Substitutions in a minibinder against a Pseudomonas Hpt domain-containing protein

The target was an Hpt domain-containing protein from Pseudomonas: MLNGKERQTHLPQFLMEAEALQAKMRECCLHLALIRNDKDAIDCLLGALHKLGGRADVLGVRCMASFSRHIHDVLTHAPTPLNLHDGALHALQNCLTLLAWQLELIDPHTGQLGLDDSEQAELIAALAAQTELSTSLLAESKTFTLITFPGPCA

The starting design was a 92-residue minibinder: SEEEEKKPLRLRLLVKIALVLFGKKSVKELPKFVEENADELIDEAKKGTENKKLKESLEKLKDFDKLSEEEEKEVAKNLSNDGLKDLKKANQ

Here is the predicted structure of the unmutated complex.
Amino acid sequence: MLNGKERQTHLPQFLMEAEALQAKMRECCLHLALIRNDKDAIDCLLGALHKLGGRADVLGVRCMASFSRHIHDVLTHAPTPLNLHDGALHALQNCLTLLAWQLELIDPHTGQLGLDDSEQAELIAALAAQTELSTSLLAESKTFTLITFPGPCA
Amino acid sequence: SEEEEKKPLRLRLLVKIALVLFGKKSVKELPKFVEENADELIDEAKKGTENKKLKESLEKLKDFDKLSEEEEKEVAKNLSNDGLKDLKKANQ
Repeated sequence: MLNGKERQTHLPQFLMEAEALQAKMRECCLHLALIRNDKDAIDCLLGALHKLGGRADVLGVRCMASFSRHIHDVLTHAPTPLNLHDGALHALQNCLTLLAWQLELIDPHTGQLGLDDSEQAELIAALAAQTELSTSLLAESKTFTLITFPGPCA
Repeated sequence: SEEEEKKPLRLRLLVKIALVLFGKKSVKELPKFVEENADELIDEAKKGTENKKLKESLEKLKDFDKLSEEEEKEVAKNLSNDGLKDLKKANQ
């Protein structure tokens, strides 16, 4: 069994931190809607995604960890310079909306999440298409789907 | 915009109920569905259990904004993932 005792001890802190990180991500996206491709907002968003992915991974919240990582990877491996035009920003917003739902739906007592990864995989593919990411990274997204979710995301 | 609106506790609980009742593993379109059909969803969920506390909590969800803070916490506790384990999928 995973680190169940450590998981229960740290789960309340994780939920608080994740909420703060998602609020920061949401604010970064609002800023990007007003000031296209602002580097400070992009860096802030990437930093928040990296932190959330790492915290979720330590706690074993696998869907959130992988979703956060894939969003971050799409944005960092896109052709340079990154262009979050309106279509890409919309695809990114859809990803963050689902990520917010993942946080809202985590059981605060067990840390379990009853979602599968099909919807997040669709949103990653849409984001990748809008940022012109190569097909090899889309293949890695499908490999992730095969590896990590034979059951609940937690 | 509506996308940026906070997800209130009532909406979260209704989506959880819909996920369990319909056996779904994704949230696609559920928030809109439950906002438009909350009372019907709650009534269908009440049919899916004989647990009196769960039925009472589901009924209180209809007037969630009128509940005291203590009542809100009790309803949310009863409609947790553990509480919803007694809820059966809709009959097909």

Nothing here was measured; the structures and the outcomes are all computed predictions.

The first candidate had glutamate in place of the binder's Ser26. As a result, predicted affinity decreased, and the starting design remained the reference. Ser26 sat in the loop just before helix 3, grazing the target's Leu115 and Glu119. With glutamate, the binder could not be placed reliably. A negative charge beside Glu119 may have been unwelcome, as may the longer side chain.

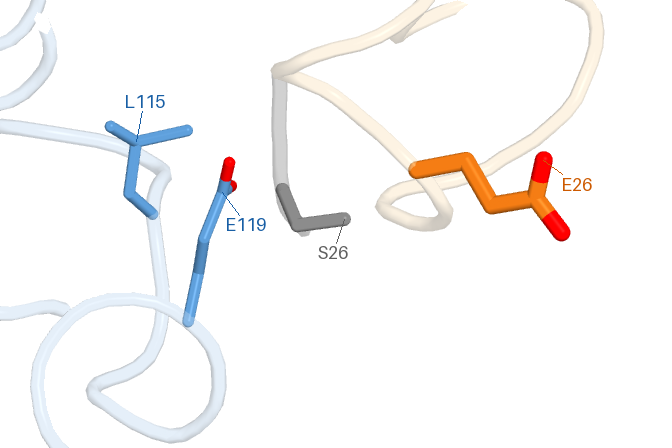
Glutamate (orange) in place of Ser26 (gray), with the target's Leu115 and Glu119 in blue. The close-ups each come from a single predicted structure, whose polar contacts are dashed; the text counts only contacts that most of the models share.

The next candidate had tyrosine in place of Ser26, and my guess from the prediction is that it weakened binding. Again, serine's light contacts gave way to a complex with no dependable arrangement. Tyrosine is uncharged, so added bulk or the loss of the serine itself would explain both results better than repulsion alone.

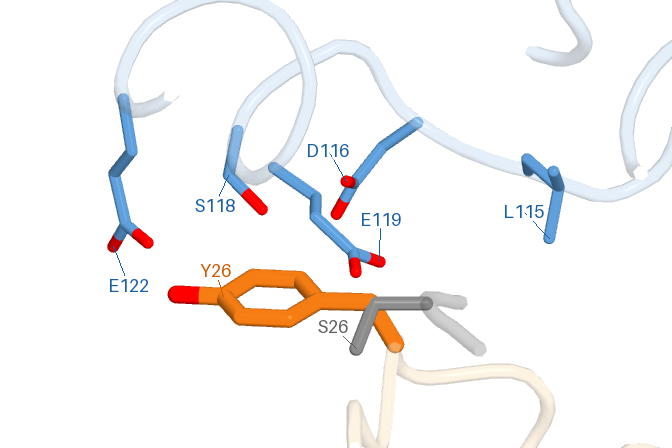
Tyrosine in place of Ser26, with the target's Leu115, Asp116, Ser118, Glu119 and Glu122.

Isoleucine in place of Asn81, in the binder's helix 6, appeared to improve modelled binding to the target. The asparagine had rested against the target's Asp107; isoleucine kept that contact and also reached Leu105. The binder shifted, bringing its Lys16 against the target's Glu104. A hydrocarbon side chain is probably a better neighbour for Leu105 than a polar amide. This candidate became the reference.

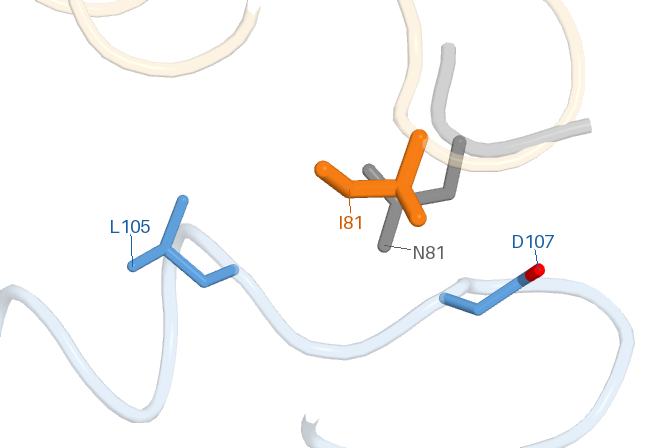
Isoleucine in place of Asn81, with the target's Leu105 and Asp107.

If phenylalanine was put in place of Ser26, predicted binding went down sharply. In the reference, the serine now lay against the target's Glu119, whereas the candidate had no trustworthy placement. Serine often caps the start of a helix through its hydroxyl, and phenylalanine could not have done that for helix 3.

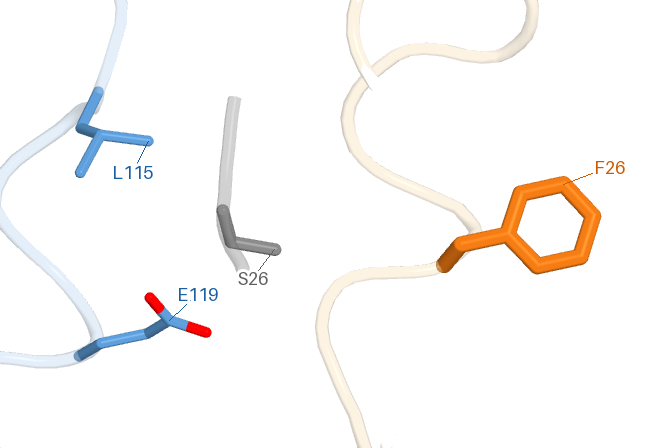
Phenylalanine in place of Ser26, with the target's Leu115 and Glu119.

The candidate with alanine in place of Val15 lost a great deal of predicted affinity. Val15, in the binder's helix 2, had leaned on the target's Trp101, and with alanine no convincing complex emerged. I suspect that a lone methyl group was too short to cover that part of the indole ring.

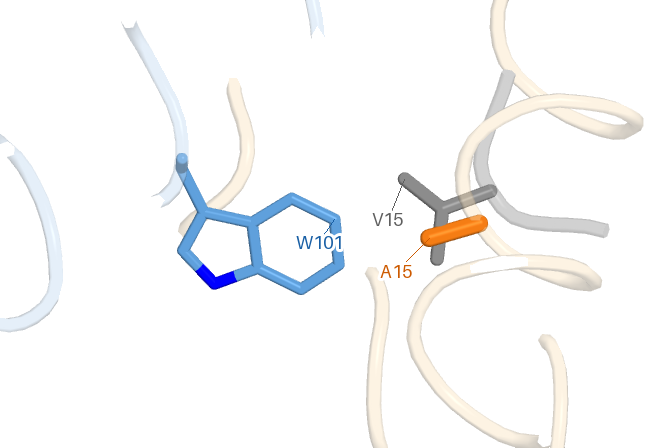
Alanine in place of Val15, with the target's Trp101.

As a result of putting isoleucine in place of Val15, computed affinity decreased steeply. Isoleucine is hydrophobic and branched like the valine that lay on the target's Trp101, yet the binder's position became uncertain. The extra carbon may have been hard to accommodate in this particular reference, but there were no reliable contacts to show it.

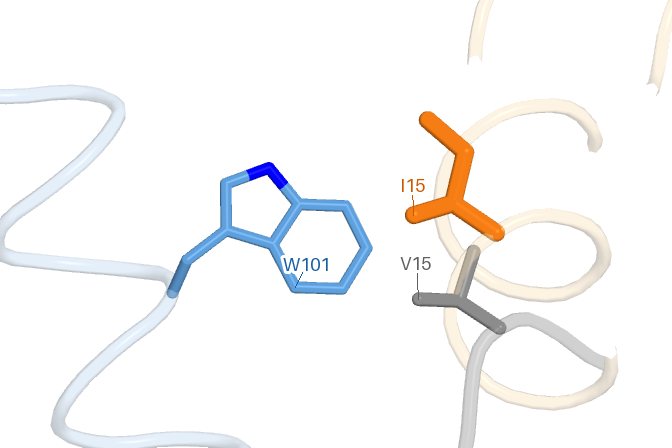
Isoleucine in place of Val15, with the target's Trp101.

My reading of the prediction is that asparagine in place of Arg12 weakened binding. From helix 2, the arginine had lain against the target's Trp101 and Glu104, forming a salt bridge with the latter. The candidate docked differently, with Asn12 against the target's Leu115 and hydrogen bonded to the backbone of Asp116. A short, neutral amide cannot replace the salt bridge, which likely helped to orient the helix.

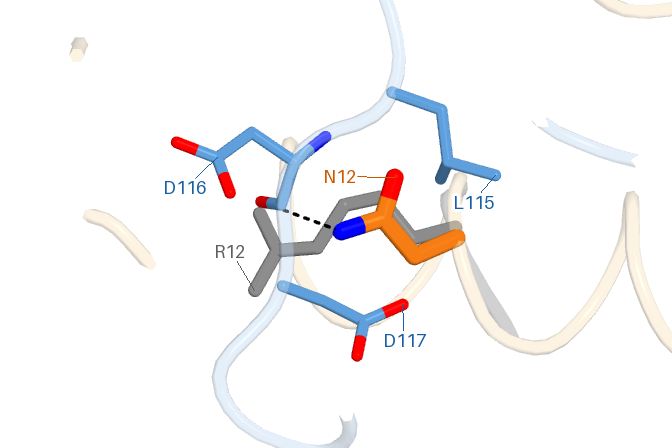
Asparagine in place of Arg12, with the target's Leu115, Asp116 and Asp117.

Phenylalanine in place of Ile81 appeared to impair modelled binding. The ring still met the target's Leu105 but gave up Asp107. Elsewhere, the binder's Lys16 left the target's Glu104, its Ser26 traded packing for a hydrogen bond with Glu119, and its Pro31 settled onto Trp101. Shape seemed to matter as well as hydrophobicity, since isoleucine spanned Leu105 and Asp107 where neither asparagine nor phenylalanine did. Ile81 was kept.

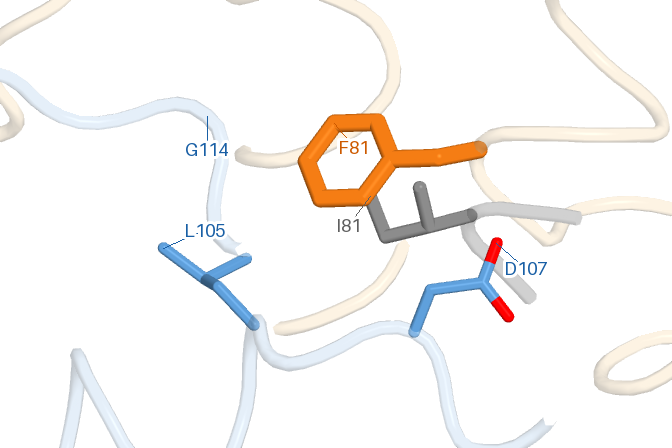
Phenylalanine in place of Ile81, with the target's Leu105, Asp107 and Gly114.

When arginine was put in place of Ser26, predicted binding went down a long way. The serine had touched the target's Glu119, but the arginine lay against Glu104 in a different binding arrangement. A positive charge might have been expected to suit this acidic neighbourhood, so the result pointed again to size or local backbone geometry.

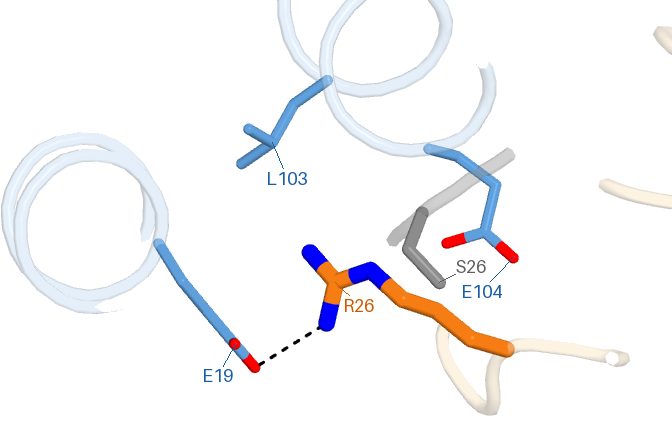
Arginine in place of Ser26, with the target's Glu19, Leu103 and Glu104.

The candidate with lysine in place of Pro31, in helix 3, gained predicted affinity. Proline had only brushed the target's Trp101, while lysine packed against it. The binder also shifted, so that its Val15, Leu19 and Val27 reached the target's Leu105, Gly114 and Leu98, respectively. Lysine's methylene chain can lie along an aromatic ring, and removing a proline may have relaxed the helix; either could have contributed. This became the reference, carrying Ile81 and Lys31.

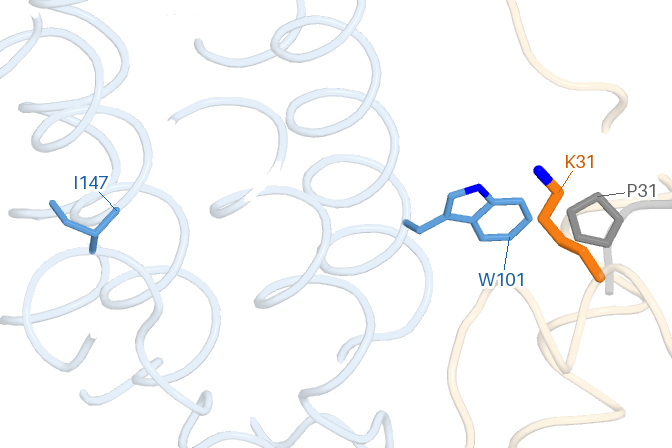
Lysine in place of Pro31, with the target's Trp101 and Ile147.

With phenylalanine in place of Lys7, computed affinity increased. The lysine, in the loop before helix 2, had contacted only the target's Trp101. Phenylalanine kept that contact and extended it to Thr97 and Ala100 on the same target helix. Their methyl groups and the indole offer a largely nonpolar patch, which plausibly suited a ring better than a charged side chain. Phe7 was carried into the reference.

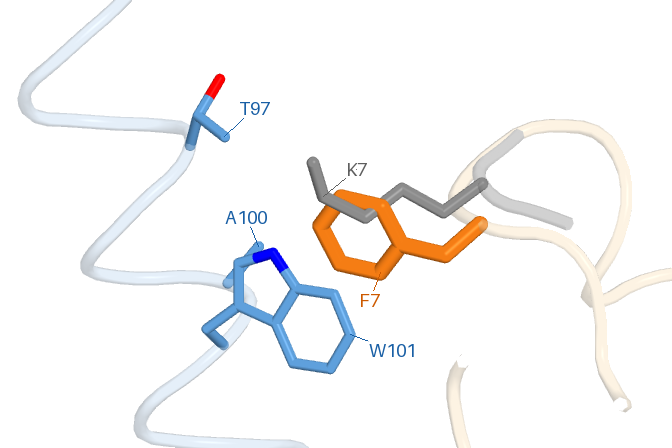
Phenylalanine in place of Lys7, with the target's Thr97, Ala100 and Trp101.

Going by the prediction, my guess is that asparagine in place of Lys16 weakened binding. This helix 2 lysine had stretched across the target's Glu104 and Leu105 and formed a salt bridge with the glutamate. Asparagine scarcely reached either residue, so the substitution probably cost both charge pairing and nonpolar contact. Lys16 stayed.

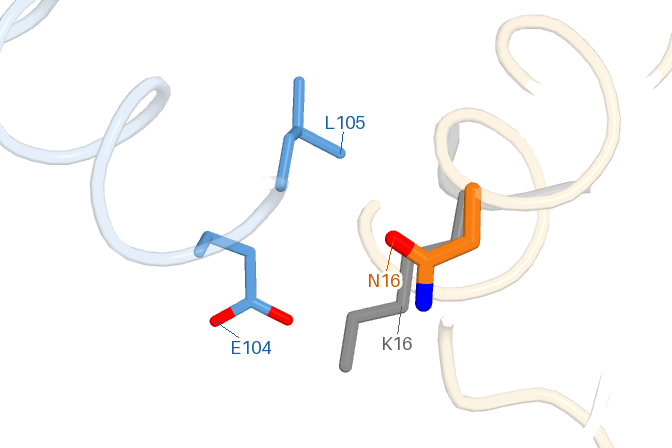
Asparagine in place of Lys16, with the target's Glu104 and Leu105.

Isoleucine in place of Val15, tried on the current reference, appeared to have little effect on modelled binding. Like valine, it lay against the target's Trp101 and Leu105, though the binder's Lys31 lost its contact with Trp101. The same substitution had been very costly earlier, so perhaps the interface with Lys31 and Phe7 was more forgiving of the extra carbon. The reference kept valine.

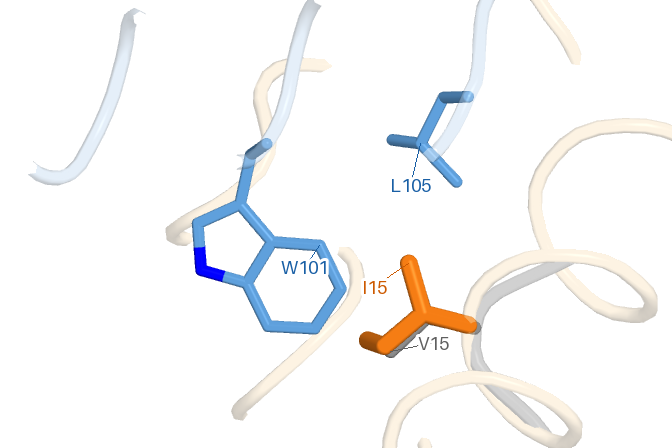
Isoleucine in place of Val15, with the target's Trp101 and Leu105.

If phenylalanine was put in place of Ser26 in this reference, predicted binding went down heavily. Serine's contact with the target's Glu119 disappeared, the ring found no consistent partner, and the binder sat differently. The intervening substitutions had evidently not made phenylalanine acceptable here.

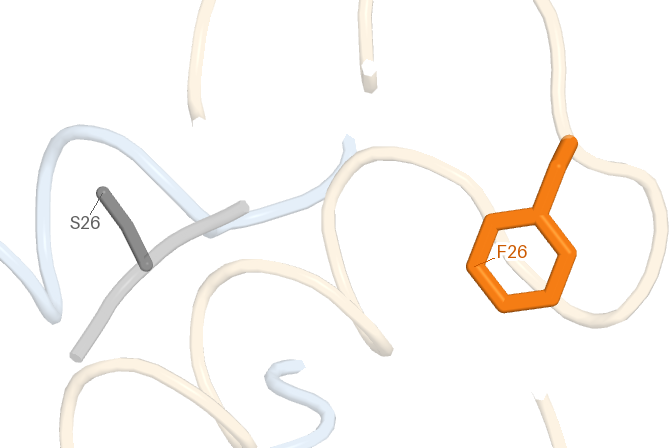
Phenylalanine in place of Ser26, with no target residue near enough to be drawn.

The candidate with serine in place of Asp82, in helix 6, roughly kept its predicted affinity. Aspartate had touched the target's His109 and hydrogen bonded to it, while serine only skimmed it. That bond may have been worth little, as is common where water competes for polar groups. The reference retained Asp82.

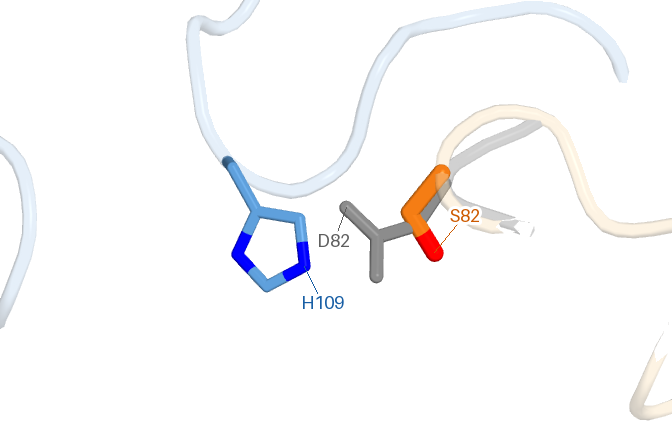
Serine in place of Asp82, with the target's His109.

The best design had phenylalanine in place of Lys7, lysine in place of Pro31 and isoleucine in place of Asn81. It was predicted to bind far better than the start, with a confidently modelled interface.

Its sequence was: SEEEEKFPLRLRLLVKIALVLFGKKSVKELKKFVEENADELIDEAKKGTENKKLKESLEKLKDFDKLSEEEEKEVAKNLSIDGLKDLKKANQ

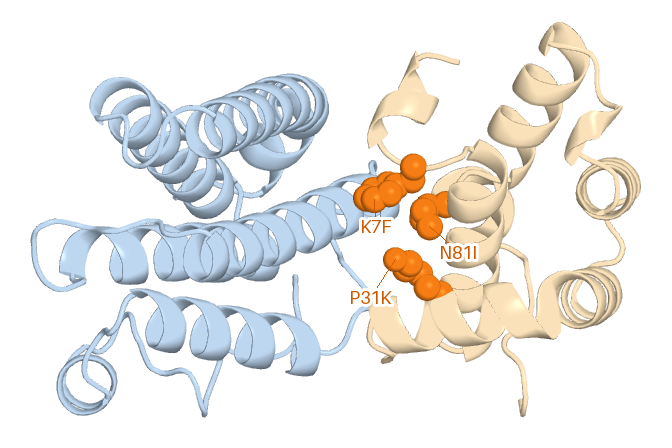
The whole final complex, with the target pale blue, the binder pale orange and the side chains of Phe7, Lys31 and Ile81 as orange spheres.

Above all, the predictions favored a binder that covered the target's Trp101 and Leu105. On the binder, that meant an aromatic ring at position 7, a long side chain such as lysine at 31, valine at 15 and isoleucine at 81. Long, positive side chains at 12 and 16 added packing and paired with the target's Glu104. The binder's Leu11, Leu19 and Val27 completed the nonpolar surface, though they were never varied.

The predictions also favored serine at binder position 26. Its neighbours Lys24 and Lys25 made backbone hydrogen bonds with the target's Gly114 and Asp116, and the backbone of Val27 and Lys28 bonded to the target's Glu119, an arrangement that a small capping residue may support. The substitutions to avoid were large or charged residues at 26, asparagine at 12 or 16, alanine at 15 and phenylalanine at 81. Isoleucine at 15 was neutral at best, while position 82 accepted aspartate and serine about equally.